# Fitting a minibinder to CheR

The surface covered by this binder is a mostly helical patch, with a short stretch of loop, on the chemotaxis protein methyltransferase CheR from Gemmataceae. The binder is a 65-residue minibinder with two helices. All structures and binding effects described here are inferred by computation, and none is measured.

Target sequence: MNVEAVPLRVMCVDDNQDAADSAAVLLELYGCEVAVCYDGPSALAEALRFSPDVCLIDFNMPGMSGCELAERLRQWRRSRPVFLIAVTANGTDAAREMTTTAGFDRHLVKPVDWSELSAILSDIEHALGRAEGVSKRVQRGH

Starting binder: SRKELREEIKEELIELIKELFEVAKSVQREYDESDDEEERKVLSKINRILDDIAFELAQEIVKLR

Computed backbone of the complex, before any changes:
């Protein structure tokens, strides 16, 4: 298989700067390229520059909500898949339906379970044909 | 020298996070294999603690940059 180690490009969006920056450190150590944004408008602008494969979005942000951001990101991307992961305080079926309706592909409940997040990222890497996630699952016990 | 010490500390914190990732994988594996509800509850709590520690260490790495 001629798949090179192309890092997954993850954009983290969270109005809590410490949370966003810390998540970025962990994702970088996992092997991702990471961009960090602290609000919806900056995330929209950064998405054009960074061209993320994955957006990890705090659902409950002041101003532009994660729901609105996701809808805007979906409409913005016509021919390139972007995987949208919602991070919420609420794991109810109603909350999951809200995130699905907004166009999120996955739903994580705070506090984020790293094992669950890394499994989702690995699935996305497989879907995109990226070697990094495959290597990690095979060699590092995913 | 102060810069060298900061870099050494940062690298040690990075290695600790990598070790936490390996422990978390093991805990998750035990959780997935367990059908004992009390055991799964304990394993889930352990994973929460590991995540909390990893995020705290990451915060300190950000400060050392």
């Amino acid at each position: 298989m001629n798949v090179e180690a192309v890092p997954l490009r993850v954009m983290c969006v969270d109005d809590n700067q410490d949370a966003a920056d810390s998540a970025a450190v962990l994702l970088e150590l996992y092997g991702c390229e990471v961009a960090v944004c602290y609000d919806g408008p900056s995330a929209l602008a950064e998405a054009l520059r960074f061209s993320p494969d994955v957006c990890l979005i705090d659902f409950n942000m002041p101003g532009m909500s994660g729901c609105e951001l996701a809808e805007r990101l979906r409409q913005w991307r016509r021919s390139r898949p972007v995987f949208l992961i919602a991070v919420t305080a609420n794991g109810t079926d109603a909350a999951r339906e809200m995130t699905t309706t907004a166009g999120f592909d996955r739903h994580l409940v705070k506090p984020v379970d790293w094992s669950e997040l890394s499994a989702i990222l690995s699935d996305i890497e497989h879907a995109l044909g990226r070697a990094e996630g495959v290597s990690k699952r095979v060699q590092r016990g995913h | 020298s102060r810069k060298e010490l900061r870099e050494e500390i940062k690298e040690e914190l990075i290695e600790l996070i990598k070790e936490l990732f390996e422990v978390a994988k093991s805990v998750q594996r035990e959780y997935d294999e367990s059908d004992d509800e009390e055991e799964r509850k304990v394993l889930s709590k352990i994973n929460r603690i590991l995540d909390d520690i990893a995020f705290e260490l990451a915060q300190e790495i950000v400060k050392l940059r």

Each mutant is made from the current lead, the best design so far, and compared with it. The starting binder is the first lead.

## The binder's two helices

Q: The starting binder has no reliable modelled placement on CheR, so its Ala58, in helix 2, has no assignable contacts. Does p.Ala58Val leave the target bound more firmly in the prediction?

A: No, it is predicted to be bound less firmly. The valine mutant also lacks a reliable placement, so contacts cannot explain the difference.

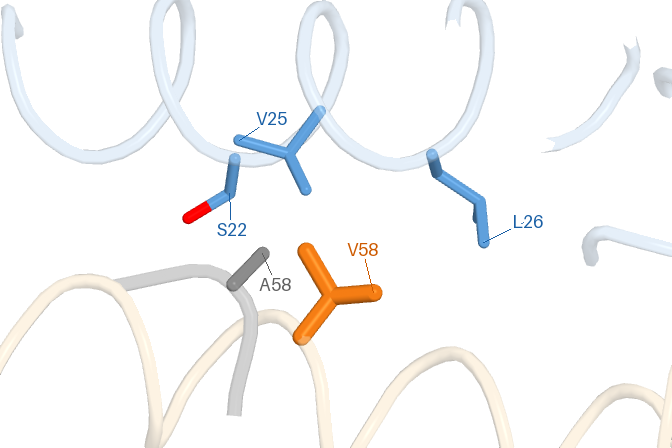
The edit p.Ala58Val is shown with the old side chain in gray, the new one in orange, and target Ser22, Val25 and Leu26 in blue. Throughout, dashed lines are the polar contacts of just the one model drawn; the text goes by what most predictions agree on, which may be fewer bonds.

Q: The edit p.Ala58Trp puts a much larger side chain at the same binder position. True or false: this mutant is expected to outperform the current lead in binding CheR.

A: False, it is expected to underperform. Again no dependable arrangement emerges, and the structural cause stays open.

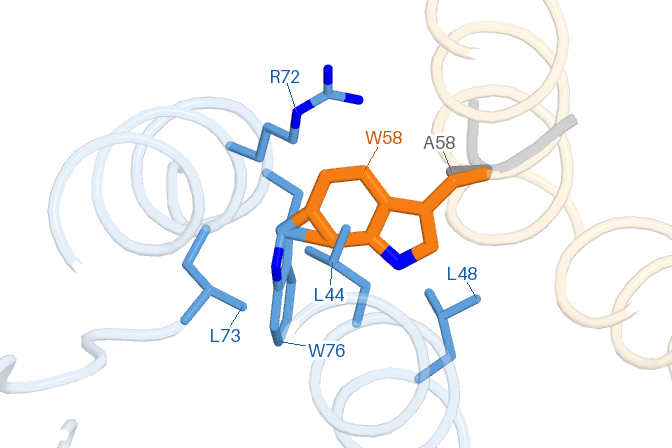
The edit p.Ala58Trp is shown with the old binder laid onto the new pose, near target Leu44, Leu48, Arg72, Leu73 and Trp76.

Q: Binder Ala24, in helix 1, likewise has no assignable contacts. Is p.Ala24Lys worth synthesizing if the goal is tighter binding?

A: Yes, likely so: predicted binding improves, and this mutant becomes the current lead. The binder now takes a defined position, with its Lys24 against target Trp114. Lysine's long hydrocarbon stem can lie along an aromatic ring, plausibly supplying a contact beyond alanine's reach.

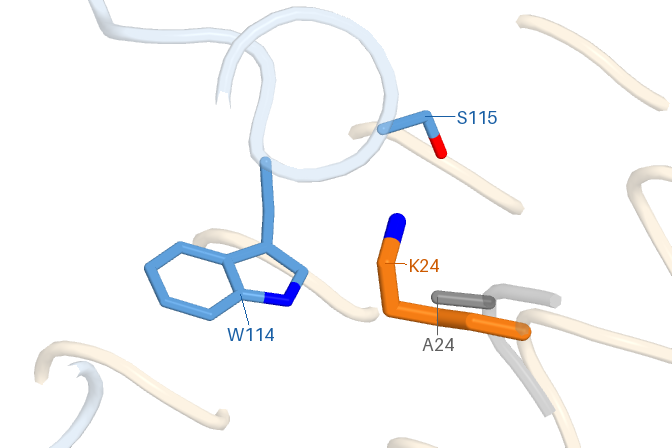
The edit p.Ala24Lys is shown beside target Trp114 and Ser115.

Q: In this lead, binder Ala58 nestles against target Ser22, Val25 and Leu26. Can p.Ala58Ser be regarded as beneficial for engaging the target?

A: No, it is predicted to be detrimental, and the binder's position becomes uncertain. A hydroxyl is probably costly to bury in this largely nonpolar spot. Together with the valine and tryptophan results, this suggests a need for something both small and nonpolar.

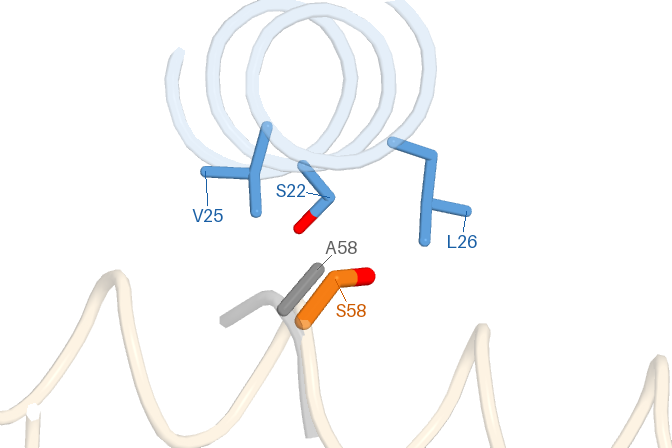
The edit p.Ala58Ser is shown with target Ser22, Val25 and Leu26.

Q: Binder Glu7, in helix 1, makes no lasting contact with CheR. Is p.Glu7Leu bad news for binding?

A: Yes, the prediction is bad news, and the mutant has no settled placement. No lost contact at this position accounts for that. Trading an exposed charge for a greasy side chain may act indirectly.

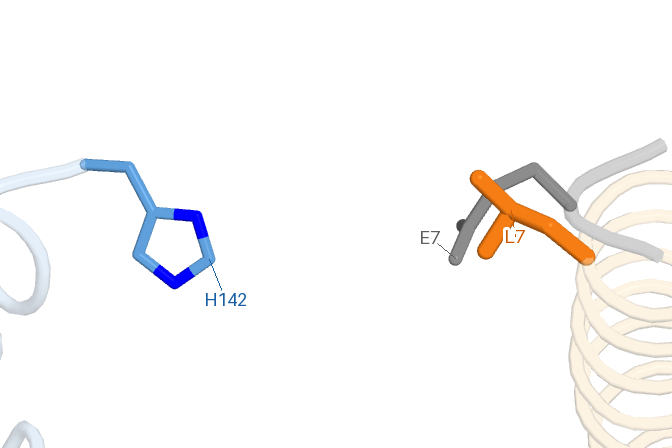
The edit p.Glu7Leu is shown with target His142.

Q: Binder Phe21, in helix 1, rests on target Leu26 and Trp114. Does p.Phe21Met hold the target more firmly than the current lead does?

A: No, the modelled hold is less firm, and the complex loses its defined arrangement. In this lead, the rigid ring may supply support that flexible methionine cannot replace.

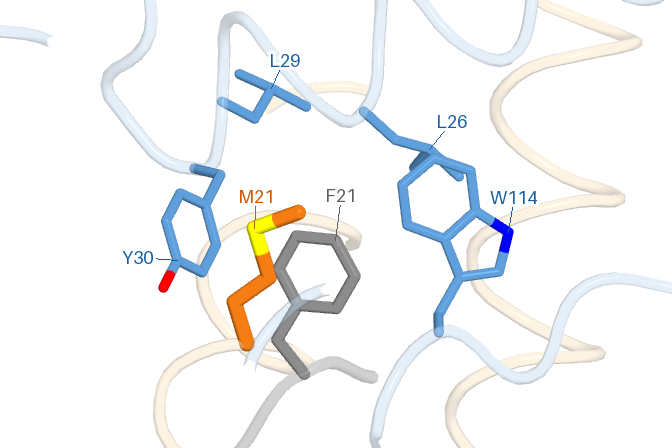
The edit p.Phe21Met is shown among target Leu26, Leu29, Tyr30 and Trp114.

Q: One mutant combines p.Glu7Tyr with p.Ala54Gly. Binder Glu7 has no regular target partner, while Ala54, in helix 2, just grazes target Leu26. True or false: the pair is expected to outperform the current lead.

A: False, it is expected to bind far worse, with no trustworthy placement. Glycine may loosen helix 2, but the edit at position 7 could also contribute, and their effects cannot be separated.

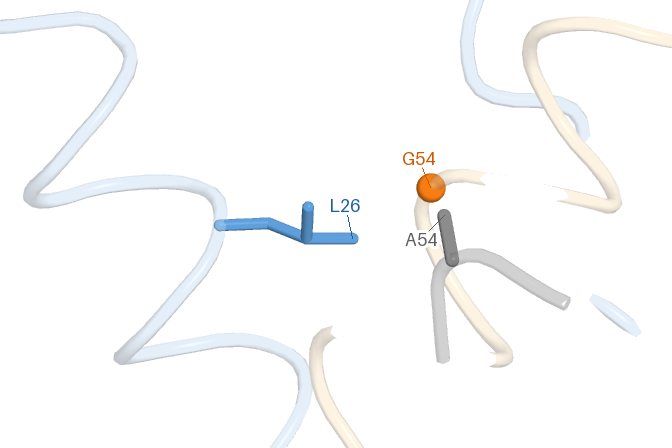
The edit p.Ala54Gly is shown next to target Leu26.

## Around the target's Val112 to Ser115

Q: Binder Gln28, in helix 1, lightly brushes target Ser115. Is p.Gln28Ile worth making for tighter binding?

A: No, it is predicted to bind worse, and its position on CheR is unclear. A branched, nonpolar side chain may suit a serine neighbor less well than glutamine does, although so faint a contact is thin evidence.

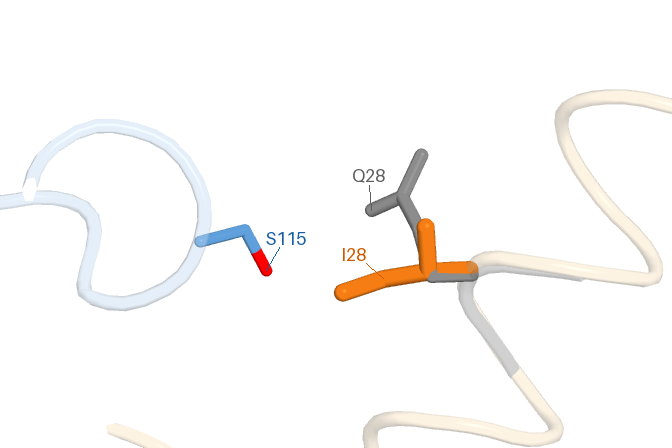
The p.Gln28Ile mutant is laid onto the earlier design's pose, beside target Ser115.

Q: Binder Asp51, in helix 2, leans on target Trp114 and hydrogen-bonds to its backbone, with target Asp113 close by. Can p.Asp51Asn be considered beneficial for engaging CheR?

A: Yes, the predicted benefit is large, and this mutant becomes the current lead. Binder Asn51 hydrogen-bonds to the backbone of both target Val112 and Trp114 and sits against Asp113. The neutral amide probably relieves repulsion between two negative charges while adding a hydrogen-bond donor of nearly the same shape. Elsewhere, binder Lys24 leaves target Trp114 and forms a salt bridge with Asp113, and binder Phe55 gains contact with target Val112.

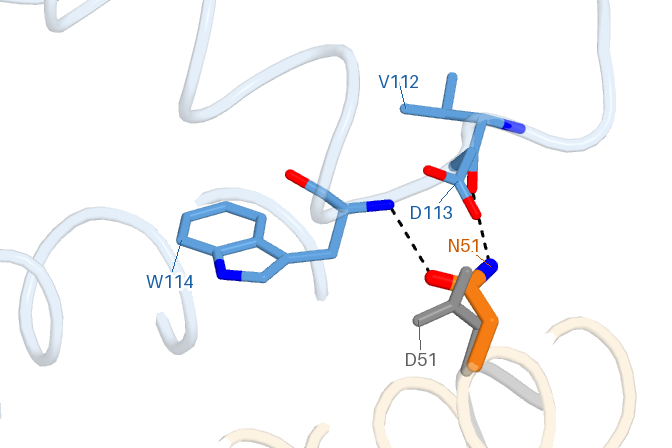
The edit p.Asp51Asn is shown with target Val112, Asp113 and Trp114.

## The target's leucines and tryptophan

Q: Binder Ile14 touches target Leu29, whereas binder Glu19, also in helix 1, has no persistent partner on CheR. Is combining p.Ile14Leu with p.Glu19Lys bad news for binding?

A: No, the prediction is neither good nor bad, and the lead stays. Binder Leu14 keeps the contact with target Leu29, which binder Lys18 now also reaches, while Lys19 finds no regular partner. A conservative swap plus a charge reversal outside the contact surface plausibly changes little.

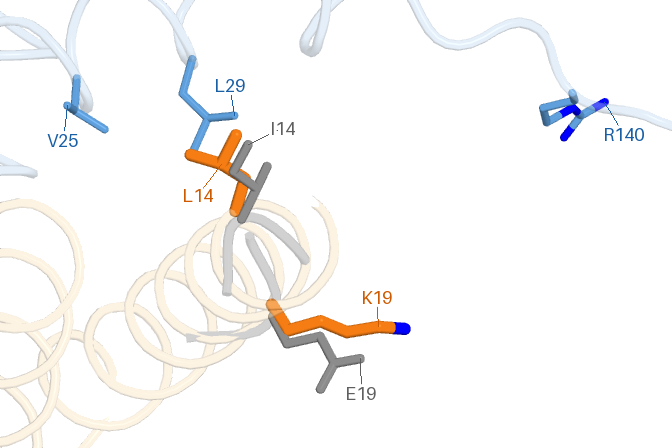
The edits p.Ile14Leu and p.Glu19Lys are shown with target Val25, Leu29 and Arg140.

Q: In the lead carrying Asn51, binder Phe21 still lies against target Leu26 and Trp114. Does p.Phe21Met leave the target bound more firmly in this setting?

A: No, it is predicted to be bound about as firmly, and phenylalanine stays. Methionine reaches the same target residues. Since this edit is unfavorable in the earlier lead, the interactions that come with Asn51 may steady the interface enough to tolerate a flexible side chain.

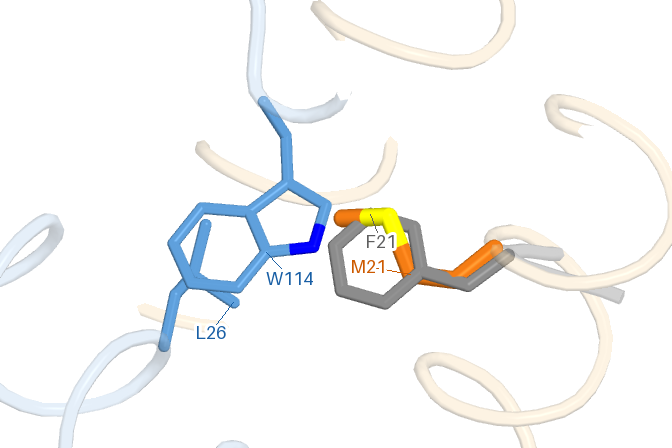
The edit p.Phe21Met is shown against target Leu26 and Trp114.

Q: Binder Phe55, in helix 2, contacts target Leu26 and Val112. True or false: p.Phe55Trp is expected to outperform the current lead in binding.

A: False, it is expected to underperform. Tryptophan keeps both partners, adds target Ser22 and Ala23, and hydrogen-bonds to the Val112 backbone. These gains do not explain the result. The larger ring may crowd the interface, a reminder that extra contacts need not mean a better fit.

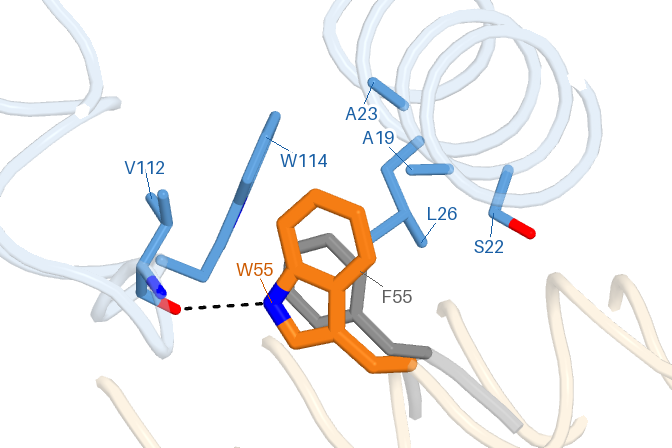
The edit p.Phe55Trp is shown among target Ala19, Ser22, Ala23, Leu26, Val112 and Trp114.

Q: Binder Ala54 makes only glancing contact with target Leu26. Is p.Ala54Tyr worth synthesizing for a tighter complex?

A: No, it is predicted to bind far worse. Tyrosine does reach target Leu26 and Trp114, but its broad, rigid ring may fit poorly between them, or its hydroxyl may be buried without a partner.

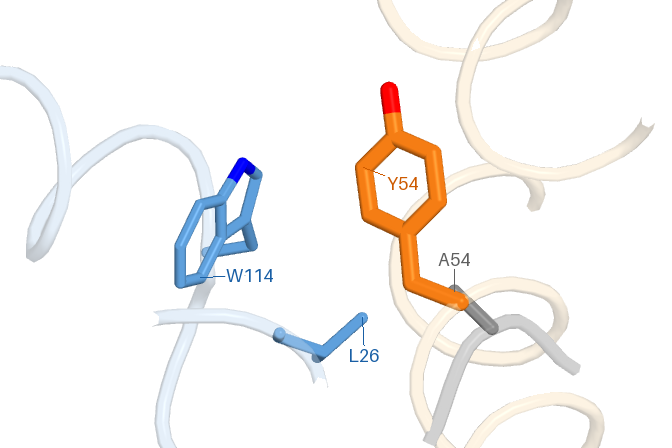
The edit p.Ala54Tyr is shown with target Leu26 and Trp114.

## Across the binding face

Q: Binder Lys24 forms a salt bridge with target Asp113 and a hydrogen bond with Ser115. Can p.Lys24Ser be regarded as beneficial?

A: No, it is computed to be strongly detrimental, leaving the binder without a clear docking position. Serine, like the original alanine, is short and uncharged, so lysine's reach and positive charge probably both matter.

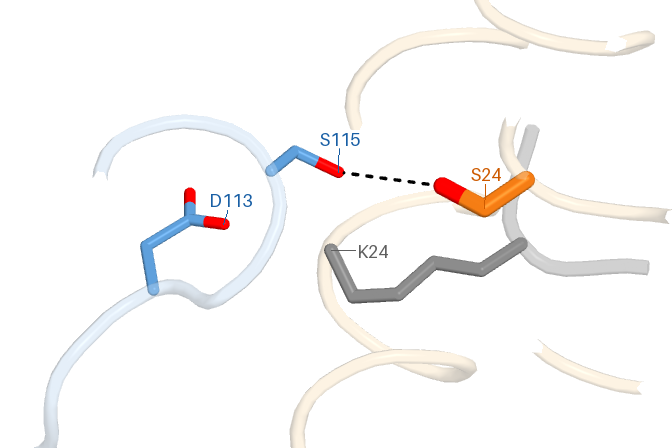
The edit p.Lys24Ser is shown near target Asp113 and Ser115.

Q: Binder Ile61, in helix 2, presses against target Val25. Does p.Ile61Ser spell bad news for binding?

A: Yes, predicted binding is far worse, and no reliable arrangement remains. Small, polar serine probably cannot provide the hydrophobic cover that this target valine needs.

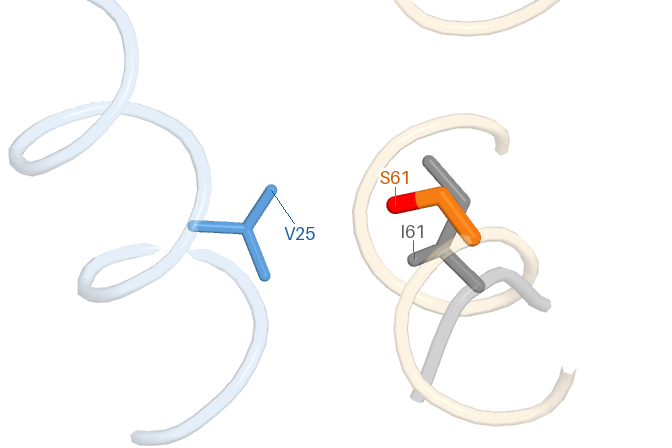
The edit p.Ile61Ser is shown beside target Val25.

Q: Binder Ser1, in the loop at the start of the chain, has no stable target contact, and binder Ala54 only skims target Leu26. Do p.Ser1Pro and p.Ala54Met together leave CheR bound more firmly?

A: Yes, more firmly in the prediction, and both edits pass into the current lead. Binder Met54 meets target Trp114, while binder Pro1 has no lasting partner. Binder Phe21 also gains target Leu29 and Tyr30, and binder Lys24 regains target Trp114. Methionine may bend into a space that tyrosine fits badly, but neither edit is tested alone, so the gain belongs to the pair.

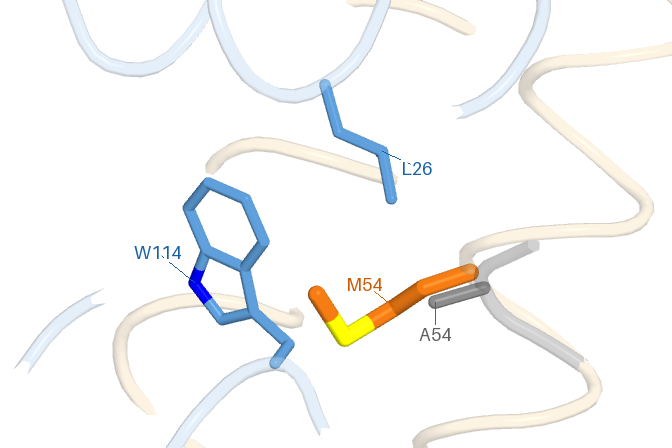
The edit p.Ala54Met is shown with target Leu26 and Trp114.

Q: Binder Ala58 sits against target Ser22, Val25 and Leu26, and binder Arg65, at the chain's end, forms a salt bridge with target Glu28. True or false: p.Ala58Val with p.Arg65Glu is expected to outperform the current lead.

A: False, it is expected to underperform by a wide margin, and its placement is uncertain. Valine may overfill a tight space, and glutamate would turn an attraction into a repulsion. Either or both could be responsible.

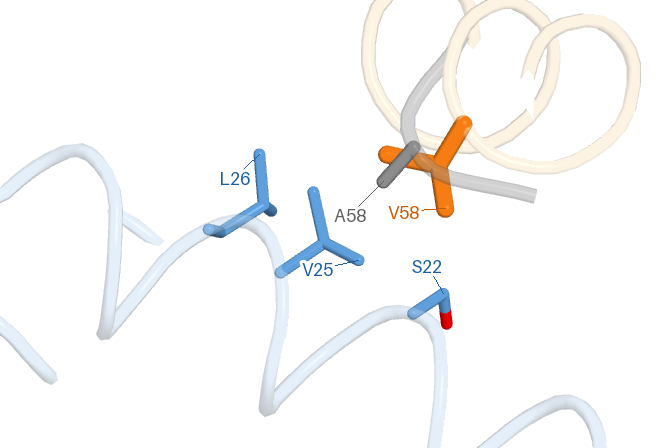
The edit p.Ala58Val is shown with the mutant laid onto the earlier design's pose, near target Ser22, Val25 and Leu26.

Q: Binder Ile61 still rests on target Val25. Is p.Ile61Val worth synthesizing if tighter binding is the aim?

A: Probably not; predicted binding looks unchanged, and isoleucine stays. Valine preserves the contact, although binder Ile17 loses touch with target Leu26. Set beside the serine result, this suggests that nonpolar character matters more here than exact length.

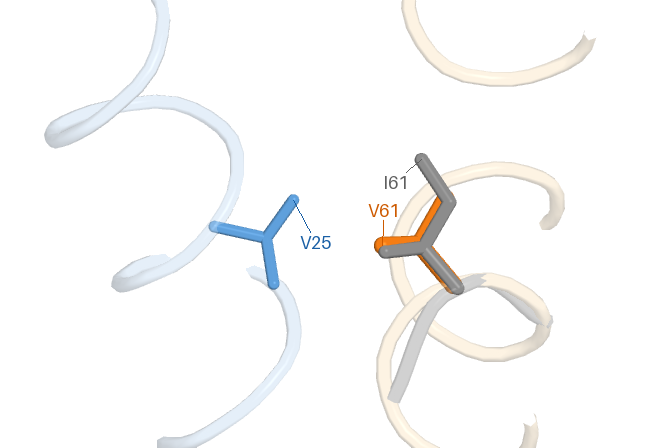
The edit p.Ile61Val is shown beside target Val25.

## The whole interface

The best design overall carries p.Ser1Pro, p.Ala24Lys, p.Asp51Asn and p.Ala54Met. It is predicted to bind far better than the starting binder, and its interface is modelled with confidence.

Final binder: PRKELREEIKEELIELIKELFEVKKSVQREYDESDDEEERKVLSKINRILNDIMFELAQEIVKLR

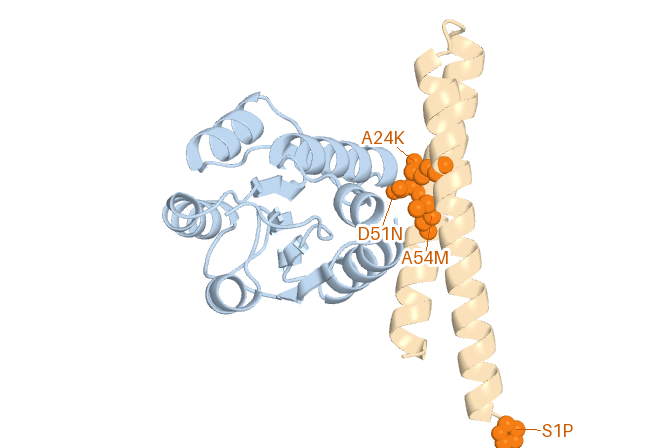
The whole final complex is shown with the target in pale blue, the binder in pale orange, and side chains that differ from the start as orange spheres.

The predictions favor a hydrophobic center with well-matched polar edges. In helix 1, binder Ile14, Ile17 and Phe21 cover target Leu29, with Phe21 also reaching Leu26, Tyr30 and Trp114. In helix 2, binder Met54 meets target Trp114, and binder Phe55 spans target Leu26 and Val112. Binder position 58 does best with small, nonpolar alanine, and position 61 accepts isoleucine or valine against target Val25.

At one edge, the predictions favor a neutral amide at binder position 51 to bond with the target backbone, and a long, positive side chain at 24 to pair with target Asp113. Binder Gln28 lies nearby on target Ser115. At the other edge, binder Gln59 and Val62 touch target Asp18 and Asp21, respectively, and binder Arg65 pairs with target Glu28.

On the binder, the predictions discourage a negative charge at 51, a short side chain at 24, serine at 58 or 61, and extra bulk at 55 or 58. They also disfavor tyrosine at 54, leucine at 7 and isoleucine at 28. Glycine at 54 and glutamate at 65 are suspect too, though each appears only alongside another edit.